User: How does a nanobody grip a helical surface where greasy side chains lie among charged ones? The target is competence protein ComFB from Gammaproteobacteria.

Target sequence: MRLDNSIHNYYEHLVLDYINLHFEEDLSDNYISDLICLTLNKLPPKYIRHEVDMAFYLPQVERLEMEGKVDKAIQEAQLFLKDAYPSKS

Starting nanobody: QVQLVESGGGLVQAGGSLRLSCAVSGRTRGIRLMGWFRQAPGKEREFVATISVIFGSTLYADSVKGRFTISRDTAKNMVFLQMNSLKIEDTALYYCAVGLTSFTGYEIEESDFDYWGQGTQVTVSS

Backbone model:
Amino acid sequence: MRLDNSIHNYYEHLVLDYINLHFEEDLSDNYISDLICLTLNKLPPKYIRHEVDMAFYLPQVERLEMEGKVDKAIQEAQLFLKDAYPSKS
Amino acid sequence: QVQLVESGGGLVQAGGSLRLSCAVSGRTRGIRLMGWFRQAPGKEREFVATISVIFGSTLYADSVKGRFTISRDTAKNMVFLQMNSLKIEDTALYYCAVGLTSFTGYEIEESDFDYWGQGTQVTVSS
Repeated sequence: MRLDNSIHNYYEHLVLDYINLHFEEDLSDNYISDLICLTLNKLPPKYIRHEVDMAFYLPQVERLEMEGKVDKAIQEAQLFLKDAYPSKS
Repeated sequence: QVQLVESGGGLVQAGGSLRLSCAVSGRTRGIRLMGWFRQAPGKEREFVATISVIFGSTLYADSVKGRFTISRDTAKNMVFLQMNSLKIEDTALYYCAVGLTSFTGYEIEESDFDYWGQGTQVTVSS
């Protein structure tokens, strides 16, 4: 049996949404890639095949909890990256 | 040092509508949750609705689902509670609250919120 290319981690979706909503477009590709990698490695696995199932069948309290985990993980990754990426003035 | 000021309460007949507003000022950059609680006379304060500041996701108490809608105005740091199809049992003092910590629990609790308004009275008559 082969792994279906449609299988993906739902937390990737949430992390990308967070970044698109709250980060400025002028950040470097290297910084964003490091941020995504560090953030996802702090999150538990949540593999899915059908994104619509998460949109319609995920209990709202669980969605809020997953979003909170993403927020916390991103804040921790940003703090870590401050030392590696000094001020961009 | 966050300040919360509720408004929009009043007397309304059953089946009617009200819209509550909450103006949030002070150090607002760290706010992660905004929400509404209510306390009827002689009862414990109970959760009504919350909205995630970061993602915009909402959560409602079962007793208000389909009738109440929480929303926010990001530019003005305001949160709203639209209350439709009001029932006598919705009579309560309604509190606006905000939380500074990302929610990662199993249910919304008062401890998820760090700053509270003084409340606005909603009275539903028959």

Advisor: It has to cover leucines, valines and a tyrosine while accommodating the acids and bases beside them. All structures and outcomes here are computed, and none is measured. Numbering is sequential along each chain, not an antibody scheme.

In the nanobody's CDR1, R32 forms a salt bridge with target D71. In CDR2, I54 and F55 flank target Y18, S57 hydrogen-bonds to E67, and L59 covers Q60, V61 and L64. In CDR3, S102, F103 and T104 lie along the target between V61 and D71.

User: What does I54->A/Y106->V do to the nanobody?

Advisor: Predicted affinity is higher, making this the best design so far. Alanine gives up isoleucine's packing against target H22 but keeps the backbone hydrogen bond to it, still meets Y18 and now touches D71. Position 106 in CDR3 only grazes target V61 either way. Neither substitution can be credited alone.

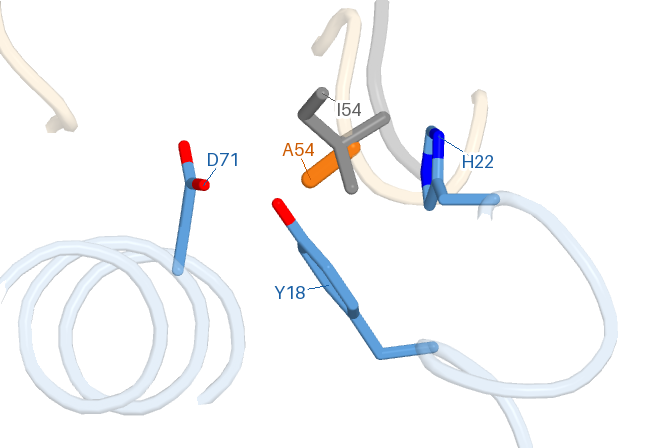
I54->A near target Y18, H22 and D71, with the old side chain gray, the new one orange and target residues blue. Throughout, dashed lines are the polar contacts of just the one model drawn; the description keeps to bonds found in a majority of the models.

User: On that background, what about A54->L/L59->N?

Advisor: It is far less likely to bind, by the model. No reliable pose emerges, so the new contacts are unknown. Polar asparagine may be a poor replacement for leucine over target V61 and L64.

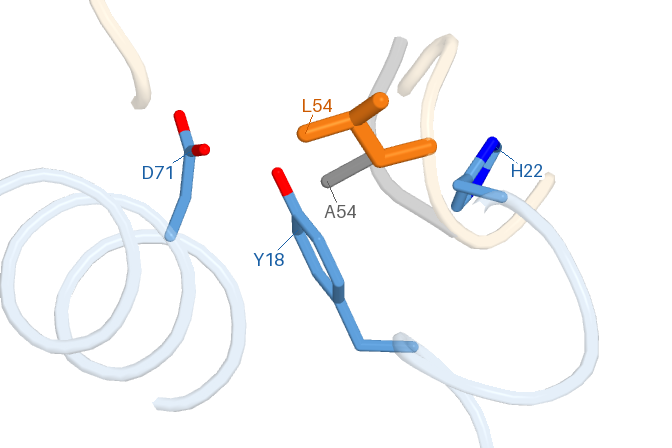
A54->L near target Y18, H22 and D71.

User: And A54->Y/T58->S?

Advisor: Predicted affinity is about the same, so neither is kept. Tyrosine retains alanine's contacts and extends to target E67 and G68, while binder F55 loses touch with D17. Position 58 stays peripheral. There is evidently room for a ring at 54, without clear benefit.

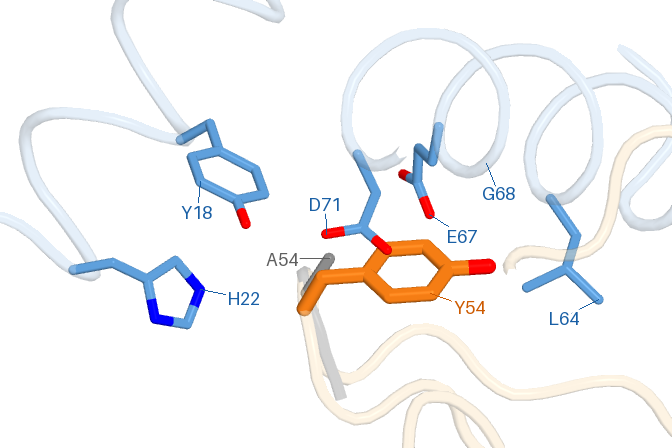
A54->Y amid target Y18, H22, L64, E67, G68 and D71.

User: How does S102->P/F103->Y fare?

Advisor: The model finds it about as likely to bind, and it is set aside. Proline trades serine's hydrogen bond to target D71 for added contact with K72. Tyrosine holds L64 and E65 but loses V61. A gain and a loss might cancel, or both substitutions might be neutral.

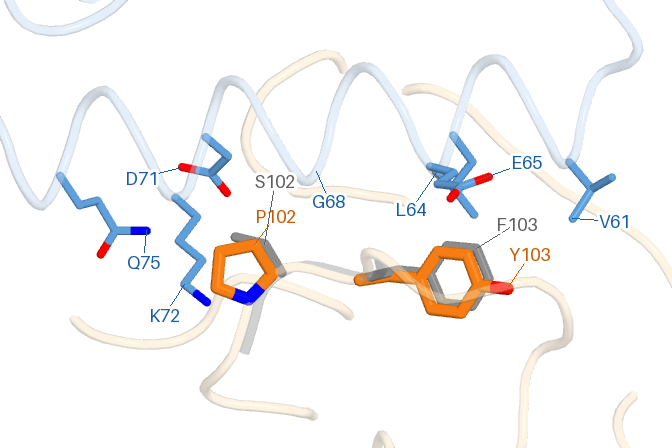
S102->P/F103->Y with target V61, L64, E65, G68, D71, K72 and Q75.

User: What happens with F55->M/L59->M?

Advisor: Predicted affinity hardly moves, so the best design so far stands. M55 keeps most of phenylalanine's patch but misses target V70, M59 misses L64, and binder Y60 gains a backbone hydrogen bond to Q60. Flexible hydrophobic side chains seem to be adequate substitutes.

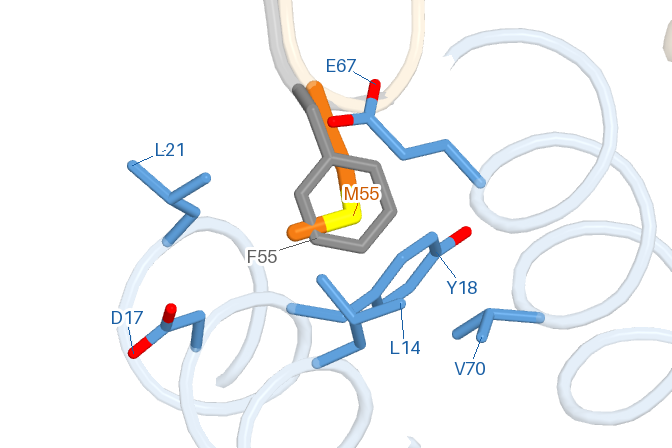
F55->M beside target L14, D17, Y18, L21, E67 and V70.

User: What about T50->H/S52->D in CDR2?

Advisor: Predicted affinity is far lower. Both original residues only skim the target. Histidine finds no lasting partner, while aspartate puts a negative charge near target E67. Repulsion is a plausible cause, and binder F55, L59 and S102 also lose some packing.

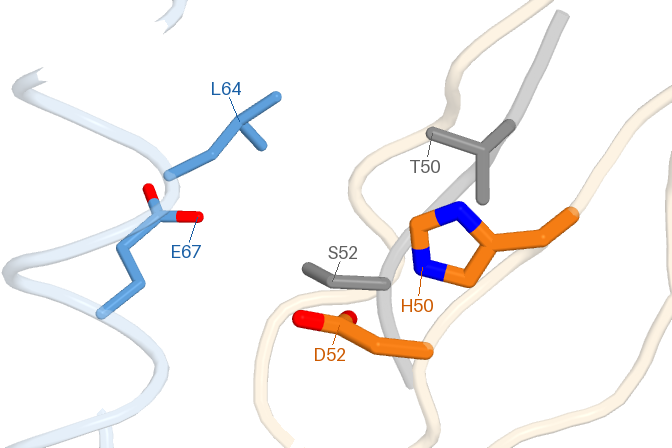
T50->H/S52->D near target L64 and E67.

User: And R32->L/S102->H?

Advisor: This design is less likely to bind, by the model. Leucine settles against target G68 and D71, where arginine has only light contact in the best design so far. Histidine loses serine's packing and D71 hydrogen bond, merely brushing K72, and binder T104 leaves G68 and K69. That loosening of CDR3 may outweigh leucine's contacts.

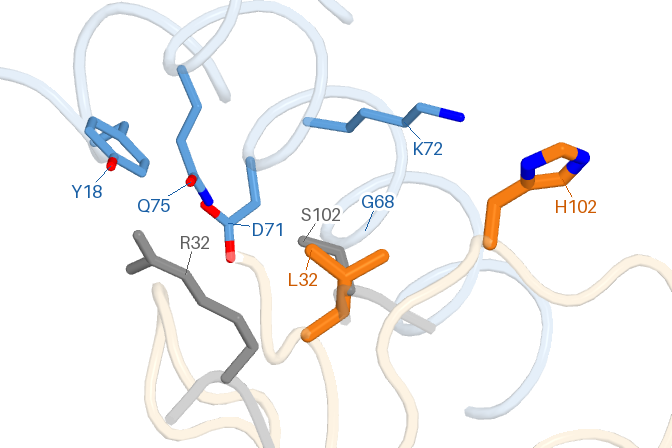
R32->L/S102->H with target Y18, G68, D71, K72 and Q75.

User: What does S102->P/E109->R give?

Advisor: Predicted affinity is higher, and this becomes the best design so far. Proline again rests against target G68, D71 and K72, and its ring may stiffen CDR3. Position 109 has no persistent target contact before or after, but swapping an acid for a base could suit this acid-rich site. Their shares cannot be separated.

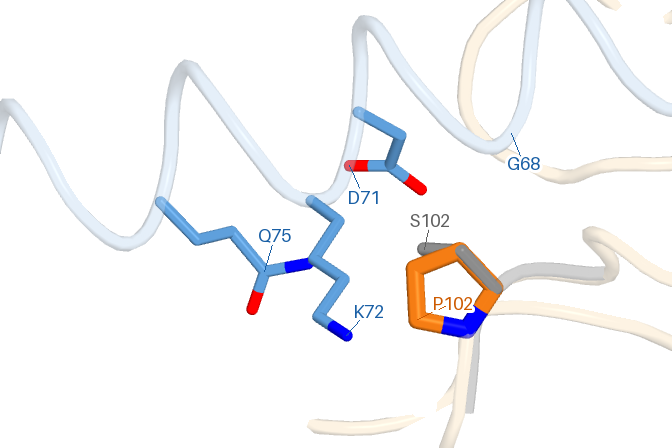
S102->P beside target G68, D71, K72 and Q75.

User: From there, how does A54->Q/F103->Y do?

Advisor: The model makes binding far less likely. Glutamine keeps alanine's contacts and adds a hydrogen bond to target H22, while tyrosine again loses V61. Since Y103 appears earlier in a design with no net change, the contacts do not readily explain so large a drop.

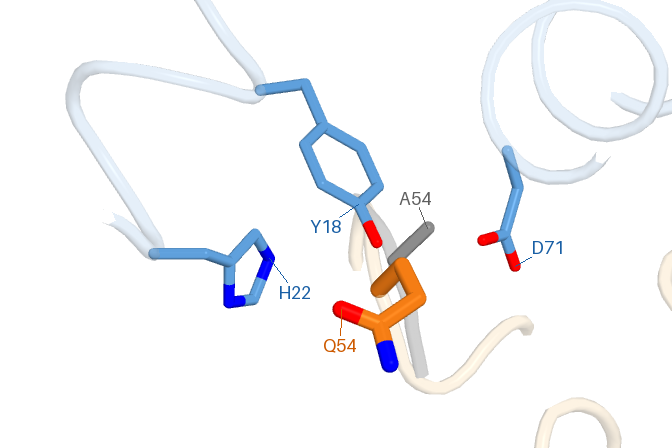
A54->Q near target Y18, H22 and D71.

User: And S57->A/F103->L?

Advisor: Predicted affinity is much lower. Alanine has no hydroxyl to bond with target E67. Leucine only grazes L64 and G68, where phenylalanine covers V61, L64 and E65. Binder L59 also loses its packing, so the two loops may support each other over this patch.

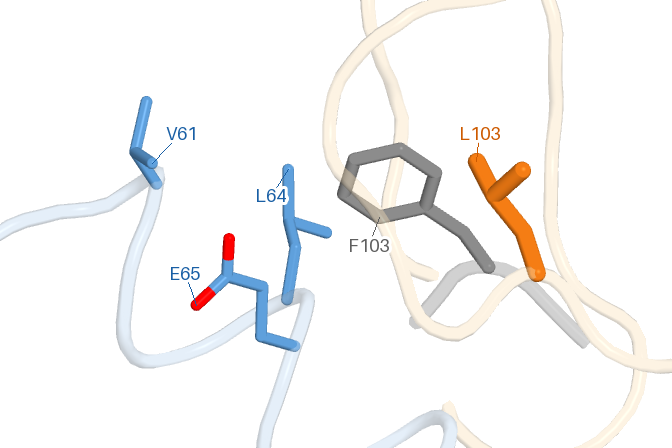
F103->L near target V61, L64 and E65.

User: What about A54->P/S57->P?

Advisor: Binding is far less likely, by the model, which finds no dependable pose. Prolines restrict the backbone and lack an amide hydrogen, so they may distort the loop that bonds to target H22 and E67.

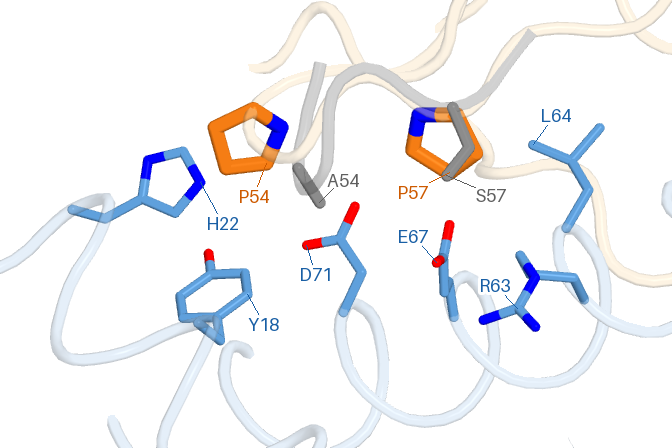
A54->P/S57->P laid onto the earlier design's pose, with target Y18, H22, R63, L64, E67 and D71.

User: How about A54->Y/T104->E?

Advisor: Predicted affinity is sharply lower. Tyrosine keeps alanine's contacts and also leans on target H22. Glutamate abandons threonine's place against G68 and K69 and just reaches E65, another acid. Because Y54 is tolerated in an earlier design, E104 is the likelier cause.

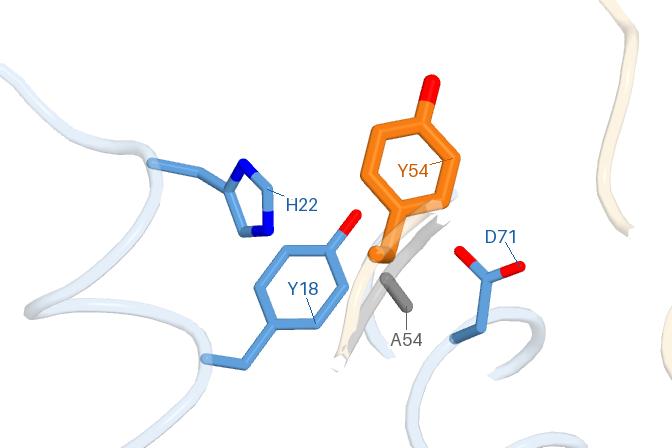
A54->Y near target Y18, H22 and D71.

User: And F55->K/P102->S?

Advisor: This one is much less likely to bind, by the model. Lysine forms a salt bridge with target D17 but gives up L14, Y18 and V70. Serine regains its D71 hydrogen bond and loses K72. As serine serves in earlier designs, uncovering the hydrophobic patch probably costs more.

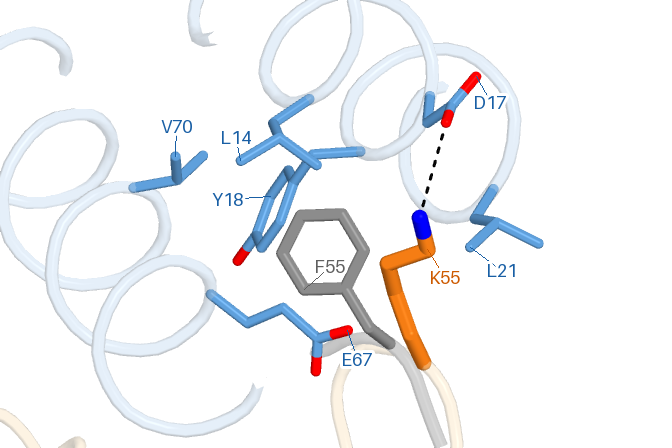
F55->K beside target L14, D17, Y18, L21, E67 and V70.

User: What comes of M34->D/S52->A?

Advisor: Predicted affinity is higher, giving a new best design so far. Position 34 in CDR1 stays off the target, and alanine at 52 loses serine's faint contact with E67 while still skimming L64. Binder F55 now reaches target L21, and R32 hydrogen-bonds to Y18. The loops may settle better, though these contacts do not reveal which substitution matters.

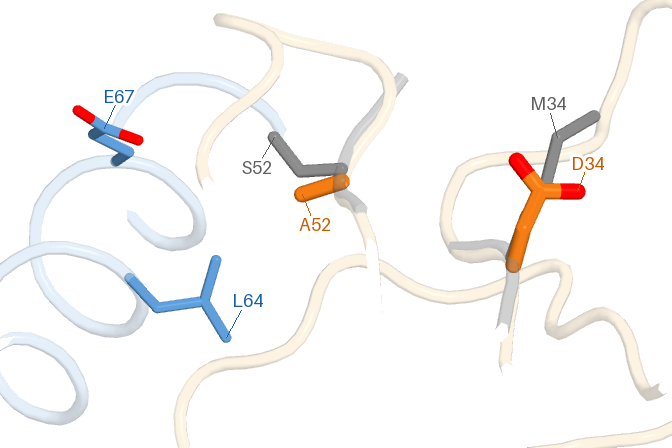
M34->D/S52->A with target L64 and E67.

User: Building on that, what does S57->I/I108->V do?

Advisor: Predicted affinity is far lower. Isoleucine lies against target Q60, R63 and L64 but forfeits the E67 hydrogen bond, and binder F103 loses V61. Position 108 only brushes L64 either way, which suggests the trouble lies at 57.

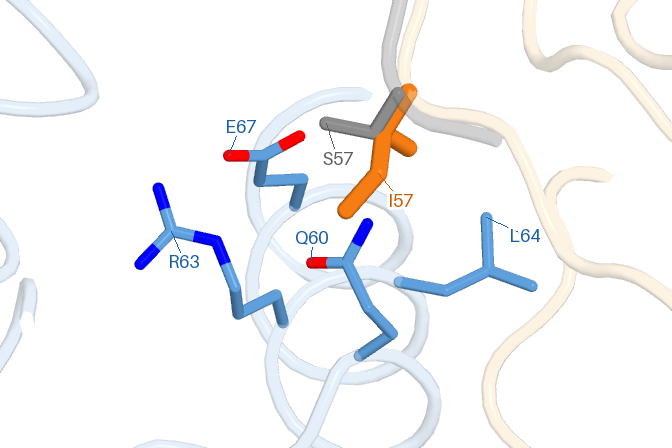
S57->I near target Q60, R63, L64 and E67.

User: And S57->G/F103->M?

Advisor: The model finds binding less likely. Glycine also drops the bond to target E67, methionine makes only glancing contact with L64 and G68, and binder L59 slips off Q60 and V61. Either substitution could be responsible.

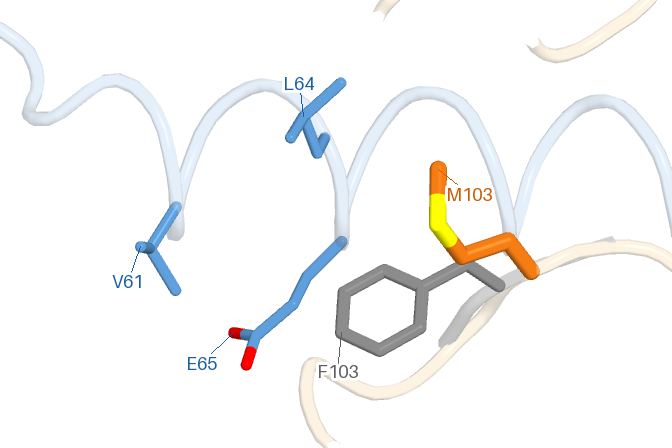
F103->M near target V61, L64 and E65.

User: What about F103->I/E107->I?

Advisor: Predicted affinity is lower. I103 touches target L64, E65, G68 and K69 only lightly, and position 107 loses its faint contact with V61. Binder S57 is unchanged here, which strengthens the inference that the ring at 103 matters.

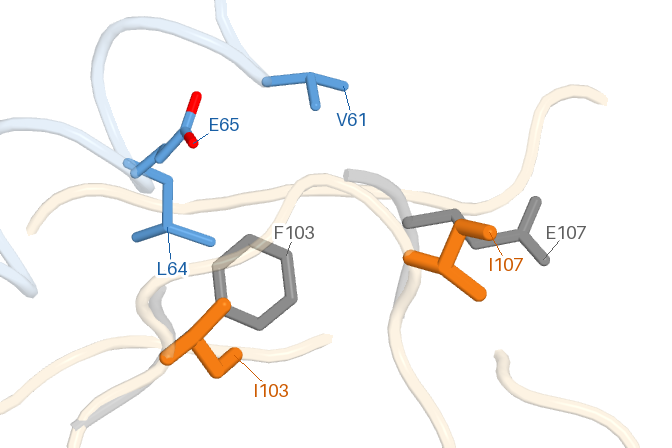
F103->I/E107->I with target V61, L64 and E65.

User: Which design is best overall?

Advisor: The one carrying M34->D/S52->A/I54->A/S102->P/Y106->V/E109->R. Its predicted affinity is far higher than the start's, and its interface is modelled with confidence.

Final sequence: QVQLVESGGGLVQAGGSLRLSCAVSGRTRGIRLDGWFRQAPGKEREFVATIAVAFGSTLYADSVKGRFTISRDTAKNMVFLQMNSLKIEDTALYYCAVGLTPFTGVEIRESDFDYWGQGTQVTVSS

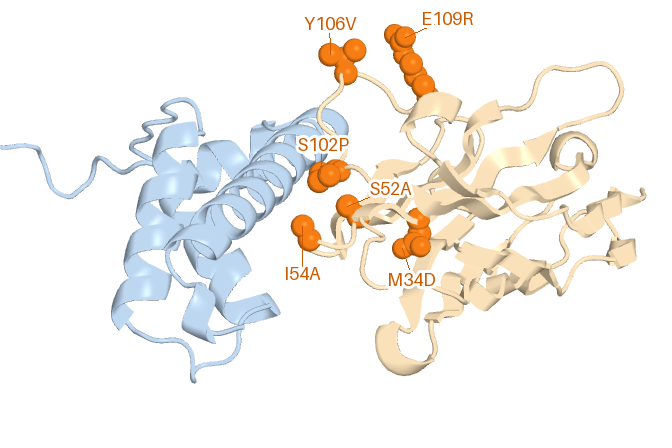
The final complex, with the target pale blue, the binder pale orange and side chains that differ from the start as orange spheres.

User: So what does this target want from a binder?

Advisor: The predictions favor hydrophobic cover on two patches: binder F55 over target L14, Y18, L21 and V70, and binder L59 and F103 around V61 and L64. Methionine is tolerated at 55 and 59, whereas 103 seems to need an aromatic ring. Around these, they favor serine at 57 for target E67, arginine at 32 near D71, and compact P102 and T104 against G68. Alanine suits 52 and also 54, where the backbone bonds to target H22.

They disfavor acids at binder 52 and 104, lysine at 55, prolines in CDR2 and losing the hydroxyl at 57. All of this is inferred from paired substitutions, but an added hydrogen bond or salt bridge clearly does not guarantee higher predicted affinity.